A binder for this site on the acyl carrier protein from Nocardia faced two chemical demands. Leucines and alanines offered a nonpolar surface to cover, while the acidic and polar side chains around them, along with a lysine, needed either suitable partners or access to water.

Target sequence: MSIEQAVRDDISGYLLAHYEIDLNELPPDTTVRDLGVDSLGLLAIANLIEKKYGFSMDDERLASVRTLSDLLEFIRLKSEEAEKAAPVGTE

Starting minibinder, 90 residues long: SLSRYERMAVLYEDLSALAEDAFAGDPDVEKKAVVAIRRARRQGVTDDEFAEVLQAAHDKYLPKAGGDELKQKRLRQLIMMILRAWDANA

A model of the two together, with the target as the first chain:
């Protein structure tokens, strides 16, 4: 399972548990503010991911997230950066 | 011991001062955030109380940034510092 898929699953679970949002049943152009997710809510999600996966979500692009599509694209980009920056493991 | 109201009022005042410091570009804001959060934990602020106070401070200070992108960025960074500190001092 890729980091991107794992992050998507965690955010989907968080949104369902805390906002009763099912990402799979909503159009991708749905505005997150209309669902009750404000800028603090987005930062709380970012903190959740940073805590679990260890990569920074503190990024100005987060401020530009308006829709579910924007959120998923932000997740994809950050996950790609994290995979490229993966630590050099001991072998 | 401090009442629920008193604990939340202290934290709210601390977060408000941090927001003002963040807007001013205070280089010590991260240290100050850690101190404020350690105090809140010692005083017995619960996760629900913390979330409520953080929401209130955010709602007060986000409009005060206005259209100033630098202040908006500094507030976002402060909030992340606060969230990290809360989790680290659980």
């Amino acid at each position: 399972m890729s980091i991107e898929q794992a992050v998507r699953d965690d955010i989907s679970g968080y949104l369902l548990a805390h906002y009763e949002i099912d990402l799979n049943e909503l159009p991708p152009d749905t505005t997150v503010r209309d669902l009750g997710v404000d800028s603090l809510g987005l930062l709380a999600i970012a903190n959740l991911i940073e805590k679990k996966y260890g990569f920074s979500m503190d990024d100005e692009r987060l401020a530009s997230v308006r829709t579910l599509s924007d959120l998923l694209e932000f997740i994809r980009l950050k996950s790609e950066e994290a995979e490229k920056a993966a630590p050099v493991g001991t072998e | 011991s401090l009442s629920r109201y008193e604990r939340m009022a202290v934290l709210y005042e601390d977060l408000s001062a941090l927001a003002e410091d963040a807007f001013a570009g205070d280089p010590d804001v991260e240290k100050k955030a850690v101190v404020a959060i350690r105090r809140a934990r010692r005083q017995g602020v619960t996760d629900d109380e913390f979330a409520e106070v953080l929401q209130a401070a955010h709602d007060k200070y986000l409009p005060k940034a206005g259209g100033d992108e630098l202040k908006q960025k500094r507030l976002r960074q402060l909030i992340m510092m606060i969230l990290r500190a809360w989790d680290a001092n659980a």

Every statement about binding here was inferred from predicted structures, with nothing measured. The binder met the target with helices 3 and 4, and a script made each trial's edits on the incumbent, the best design up to that point.

## Trial 1: Q55V/R76V/I79V

Valine replaced three binder residues. Gln55 had hydrogen-bonded to the target's Asp38 and touched its Leu40, Arg76 had rested against Leu43, and Ile79 had reached both leucines. Predicted affinity was far lower, and the starting design stayed. No reliable bound arrangement emerged. Valine is short and a poor helix former, so lost reach or weakened helices may have been responsible, though no single edit could be blamed.

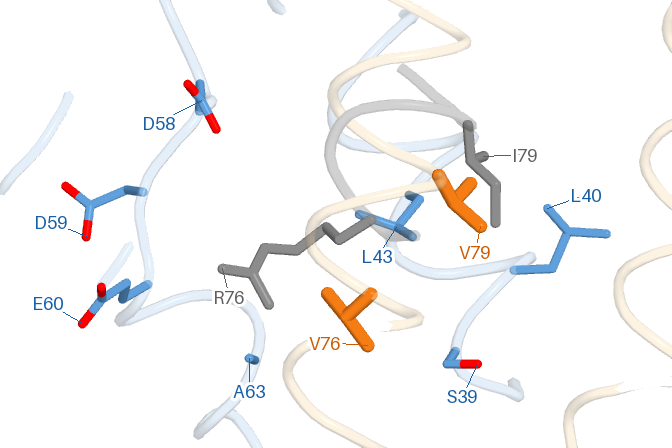
R76V and I79V, with old side chains in gray, new ones in orange and target residues, including Leu40, Leu43 and Asp58, in blue. In every panel, a dashed line is a polar contact in that particular model; some don't hold up in repeat predictions, and the text doesn't count them.

## Trial 2: R76Y/I79V

Arg76, beside the target's Leu43, became tyrosine, while Ile79, against its Leu40 and Leu43, again became valine. The pair gave much lower predicted affinity and was dropped. This variant could not be placed on the target with confidence either. Since Gln55 was intact, the helix 4 edits appeared sufficient to upset the fit.

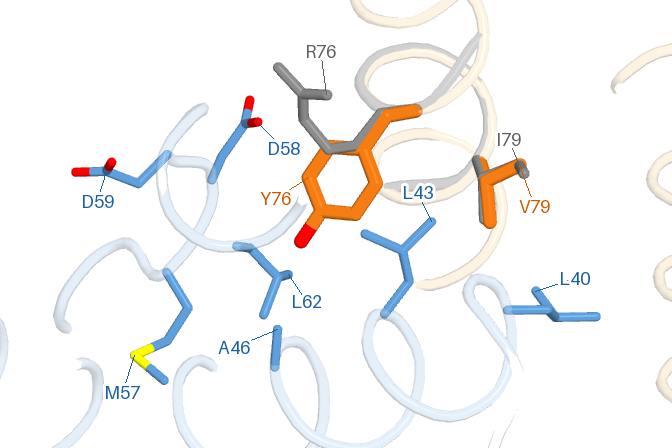
R76Y and I79V, laid onto the earlier design's pose, near target residues Leu40, Leu43 and Asp58.

## Trial 3: Q55R

Arginine took the place of Gln55, the hydrogen-bond partner of the target's Asp38 and a neighbor of its Leu40. Predicted affinity was about the same, so the incumbent remained. Arg55 formed a salt bridge with Asp38 and still touched Leu40. The cost of pulling water from charged groups may have offset their attraction.

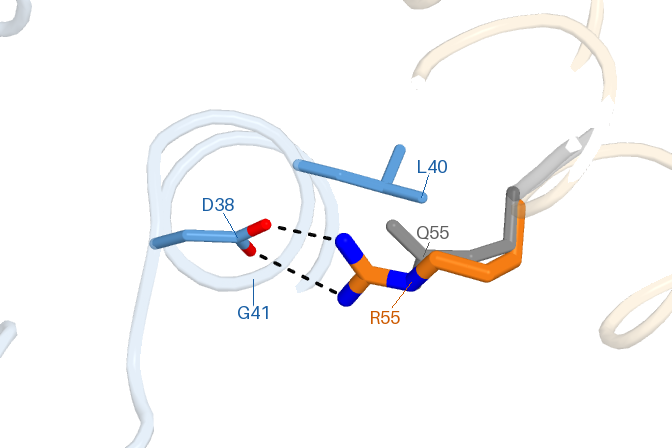
Q55R beside the target's Asp38, Leu40 and Gly41.

## Trial 4: M8E/L83F

Met8, on helix 1, had no lasting contact with the target, while Leu83, on helix 4, lay against the target's Asn47. With glutamate and phenylalanine in their places, predicted affinity was higher, and this variant became the incumbent.

Phe83 kept the Asn47 contact and also reached the target's Leu40, Leu43 and Ala44. Elsewhere, the binder's Arg76 gained a salt bridge to the target's Asp58. Glu8 stayed out of the interface, so broader nonpolar coverage by the ring was a plausible explanation, although the edits were not tested separately.

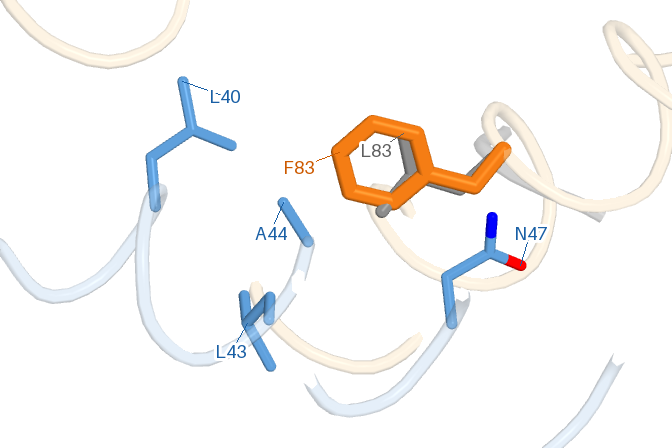
L83F among the target's Leu40, Leu43, Ala44 and Asn47.

## Trial 5: Q55R

Gln55, still touching the target's Asp38 and Leu40, was changed to arginine in the new incumbent. This left predicted affinity essentially unchanged, and the edit was not kept. Arg55 again paired with Asp38 and leaned on Leu40, while the binder's Arg76 lost its bridge to the target's Asp58 and met Ala63. The gains and losses may have cancelled.

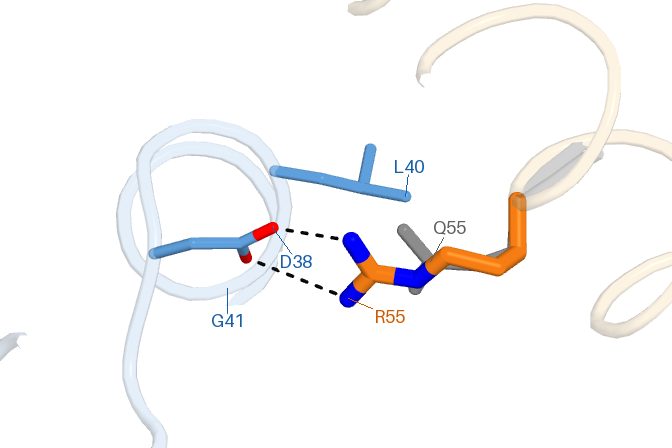
Q55R with target residues Asp38, Leu40 and Gly41.

## Trial 6: E52R

This edit reversed the charge of Glu52, a helix 3 residue with no consistent partner on the target. Predicted affinity held about level, and the incumbent stood. Arg52 found no partner either, which suggested that it sat too far from the target's acids to matter.

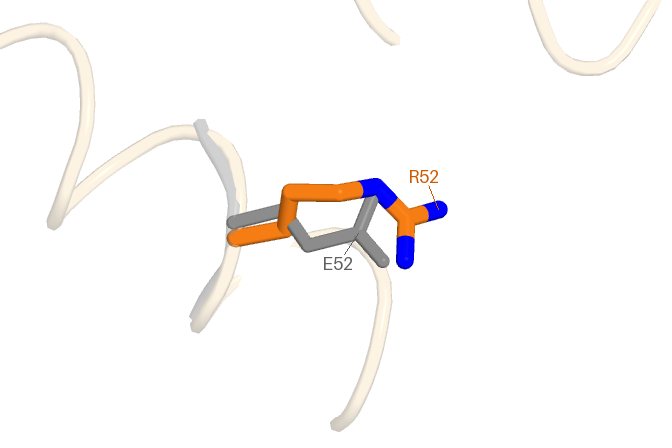
E52R, with no target residue near enough to be drawn.

## Trial 7: D87N

The binder's Asp87 had hydrogen-bonded to the target's Asn47 and lain against its Lys51, forming a salt bridge. Swapping it for neutral asparagine brought higher predicted affinity, and the edit was carried forward.

Asn87 kept the hydrogen bond and the Lys51 contact without the salt bridge. Meanwhile, the target's Asp58 switched partners from the binder's Arg76 to its Arg84. Removing a negative charge may have suited this acidic target, or freed Arg84, a helical turn away, to reach across.

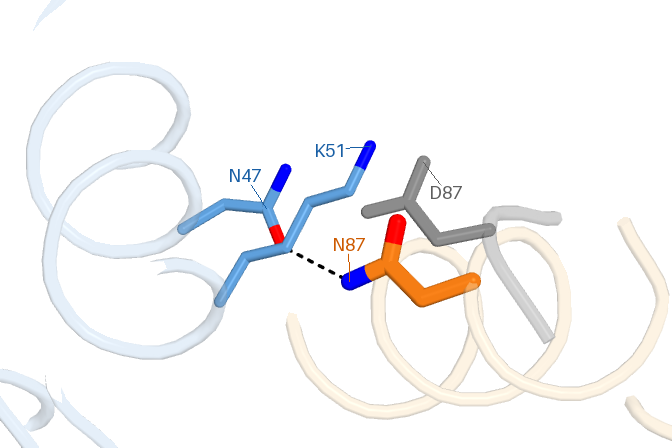
D87N next to the target's Asn47 and Lys51.

## Trial 8: Y5E/Q55R/E69P

Gln55, at the target's Asp38 and Leu40, became arginine once more, alongside edits to the binder's Tyr5 and Glu69, neither of which had a steady target contact. Predicted affinity came out higher, and all three edits entered the incumbent.

Arg55 bridged to Asp38 and touched Leu40, Glu5 and Pro69 stayed clear of the target, and the binder's Phe83 lost touch with Leu40. These contacts did not explain the gain, since Q55R alone had twice made no real difference. Proline may have steadied the start of helix 4, but that was not isolated.

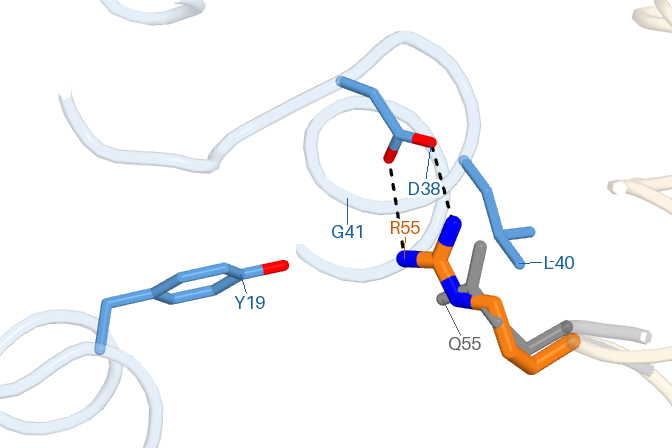
Q55R near the target's Tyr19, Asp38, Leu40 and Gly41.

## Trial 9: N87D

Asn87, hydrogen-bonded to the target's Asn47 and resting on its Lys51, was returned to aspartate. The result was lower predicted affinity, so asparagine stayed. Asp87 kept those contacts and restored the salt bridge, while the binder's Phe83 regained the target's Leu40 and Arg76 left the target's Ala63. Together with trial 7, this suggested that a negative charge here cost more than pairing with Lys51 repaid.

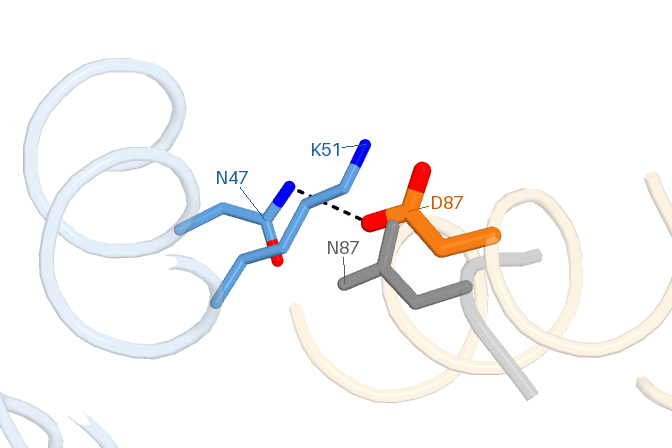
N87D with target residues Asn47 and Lys51.

## Trial 10: H58F/R76Y/I79F

Large aromatic side chains went in at three binder positions. His58 had hydrogen-bonded to the target's Ser39 and touched Leu40, Arg76 had contacted Leu43 and Ala63, and Ile79 had sat against Leu43. Predicted affinity fell sharply, and the edits were discarded.

Phe58 retained Leu40 but could not make the hydrogen bond, Tyr76 shifted to Ser39, and Phe79 only grazed Leu40. The binder's Lys73 also lost its salt bridge with the target's Glu60, although Phe83 regained Leu40. With positions 76 and 79 both off Leu43, the rings seemed a poor match for the surface's shape.

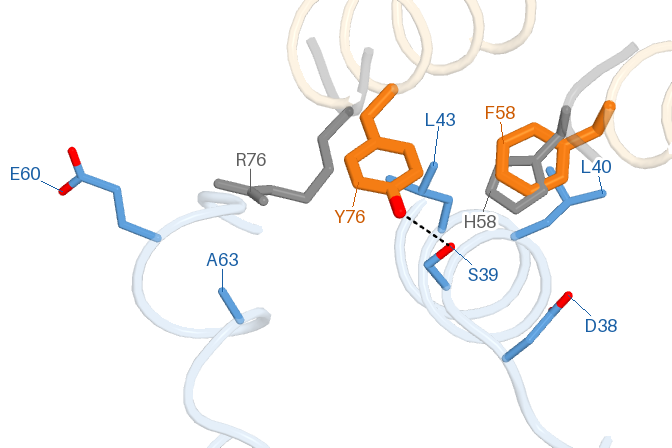
R76Y and H58F near the target's Ser39, Leu40, Leu43 and Ala63.

## Trial 11: L54R/D59A/L62K

On helix 3, Leu54 had pressed against the target's Leu40, Asp59 had sat near the similarly charged Asp38, and Leu62 had just brushed Ser39. Changing them to arginine, alanine and lysine made predicted affinity far lower, and the incumbent was retained. There was no dependable complex to inspect. Placing a charge against Leu40 was a possible cause, and any benefit from relieving the aspartate repulsion would have been hidden.

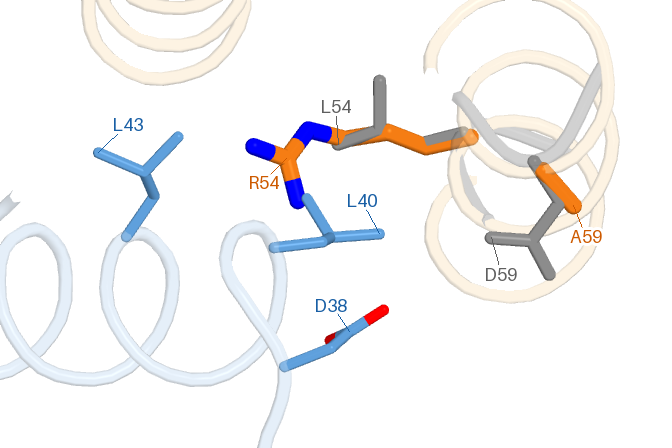
L54R and D59A, laid onto the earlier design's pose, with the target's Asp38, Leu40 and Leu43.

## Trial 12: E20D/M80L

Glu20, on helix 1 with no regular target contact, became aspartate, and Met80, spanning the target's Leu43, Ala46 and Asn47, became leucine. Predicted affinity was lower, and neither edit was kept. Asp20 remained outside the interface. Leu80 held Leu43 but exchanged Ala46 and Asn47 for the target's Asp58. A branched side chain may have followed this surface less well than flexible methionine, though E20D could also have contributed.

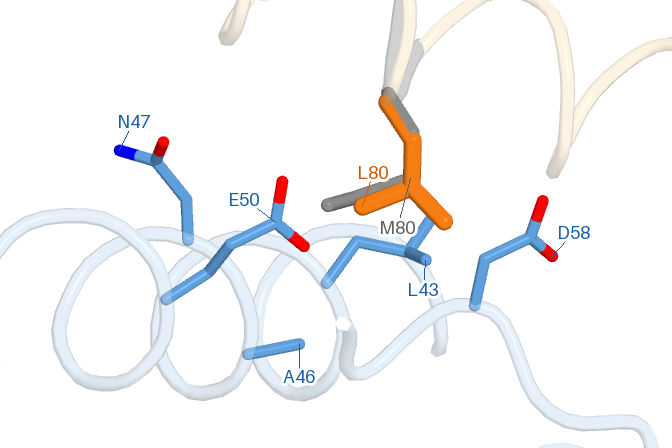
M80L among the target's Leu43, Ala46, Asn47 and Asp58.

## Trial 13: L54A/R55K/M80G

Three binder side chains were cut back. Leu54 and Arg55 had both touched the target's Leu40, with Arg55 also bridging to Asp38, and Met80 had covered Leu43, Ala46 and Asn47. The variant had much lower predicted affinity and was set aside. Its position on the target was uncertain. Alanine and glycine probably removed too much nonpolar surface, and glycine may also have loosened helix 4, but the individual effects could not be separated.

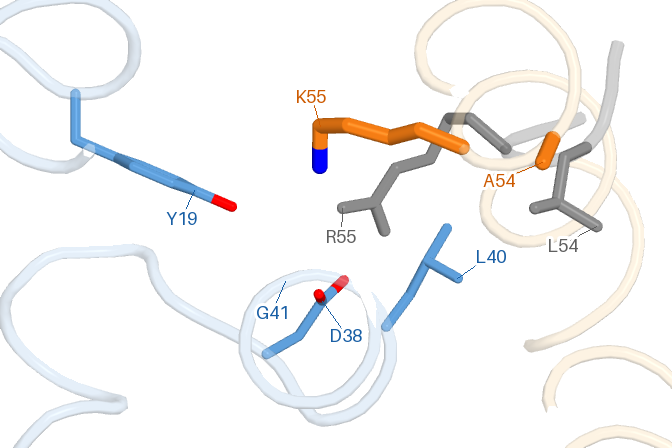
R55K and L54A beside the target's Tyr19, Asp38, Leu40 and Gly41.

## Trial 14: I79K

Lysine replaced Ile79, which had rested on the target's Leu43. This edit alone sent predicted affinity far lower, so isoleucine stayed. No trustworthy binding geometry was found. The likely difficulty was fitting a long, charged side chain where a compact hydrocarbon had met the target's leucine.

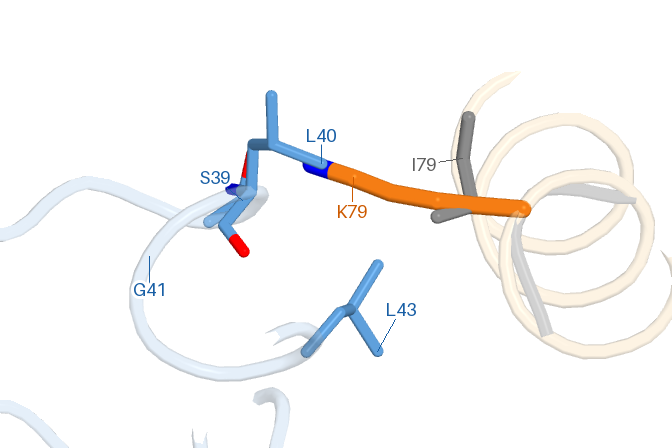
I79K, laid onto the earlier design's pose, near the target's Ser39, Leu40, Gly41 and Leu43.

## Trial 15: R55Q/F83L/N87D

Three binder positions went back to their starting residues. Arg55 had engaged the target's Asp38 and Leu40, Phe83 its Leu43, Ala44 and Asn47, and Asn87 its Asn47 and Lys51. Predicted affinity dropped steeply, leaving the incumbent in place.

Gln55 made a hydrogen bond instead of a salt bridge to Asp38, Leu83 fell short of Ala44, and Asp87 paired with Lys51 again. The loss exceeded that from N87D alone, suggesting that Arg55, Phe83 or both had been contributing.

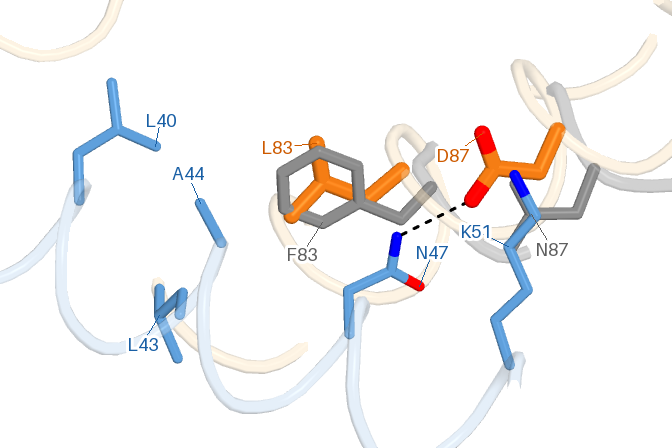
F83L and N87D with the target's Leu43, Ala44, Asn47 and Lys51.

## Trial 16: R84V

Arg84, which formed salt bridges with the target's Glu50 and Asp58, became valine. Predicted affinity was far lower, and the edit was rejected. Val84 scarcely reached Glu50. The binder's Lys73 also parted from the target's Glu60, and Met80 from Ala46, although Phe83 regained Leu40. Arginine's charge and length had apparently helped seat helix 4 as a whole.

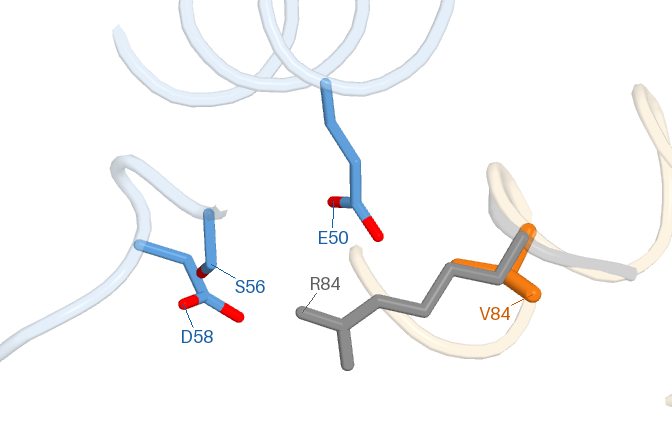
R84V near the target's Glu50, Ser56 and Asp58.

## What the predictions favored

The best design came from trial 8 and carried Y5E/M8E/Q55R/E69P/L83F/D87N. Its predicted affinity was far higher than that of the starting design, and its interface was modelled with confidence.

Final sequence: SLSREEREAVLYEDLSALAEDAFAGDPDVEKKAVVAIRRARRQGVTDDEFAEVLRAAHDKYLPKAGGDPLKQKRLRQLIMMIFRAWNANA

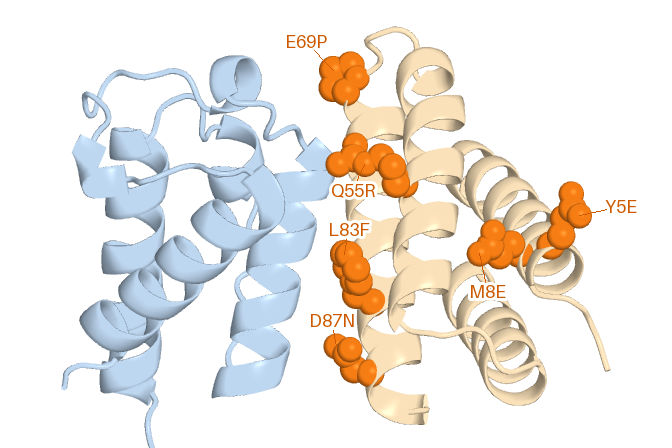
The final complex, with the target in pale blue, the binder in pale orange and side chains that differ from the start as orange spheres.

The predictions favored a closely fitted nonpolar center. The binder's Leu54 covered the target's Leu40, Ile79 met Leu43, flexible Met80 spanned Leu43, Ala46 and Asn47, and aromatic Phe83 extended the coverage to Ala44. Among these positions, only 79 was edited alone, so the evidence for the others was less direct.

Around that center, the clearest preferences were a long, positive side chain at binder position 84, facing the target's Glu50 and Asp58, and a neutral amide at 87, facing Asn47. The binder's His58 supplied a hydrogen bond to Ser39, Lys73 paired with Glu60, and Arg76 lay along Leu43 and Ala63. Glutamine and arginine at 55 served the target's Asp38 about equally when compared directly.

The computed results argued against a charge at 79, an acid at 87 and a short nonpolar residue at 84, and against shrinking several interface residues or crowding them with rings all at once. Salt bridges had to be judged individually: predicted affinity fell sharply without those of Arg84, yet rose when the one to the target's Lys51 was given up.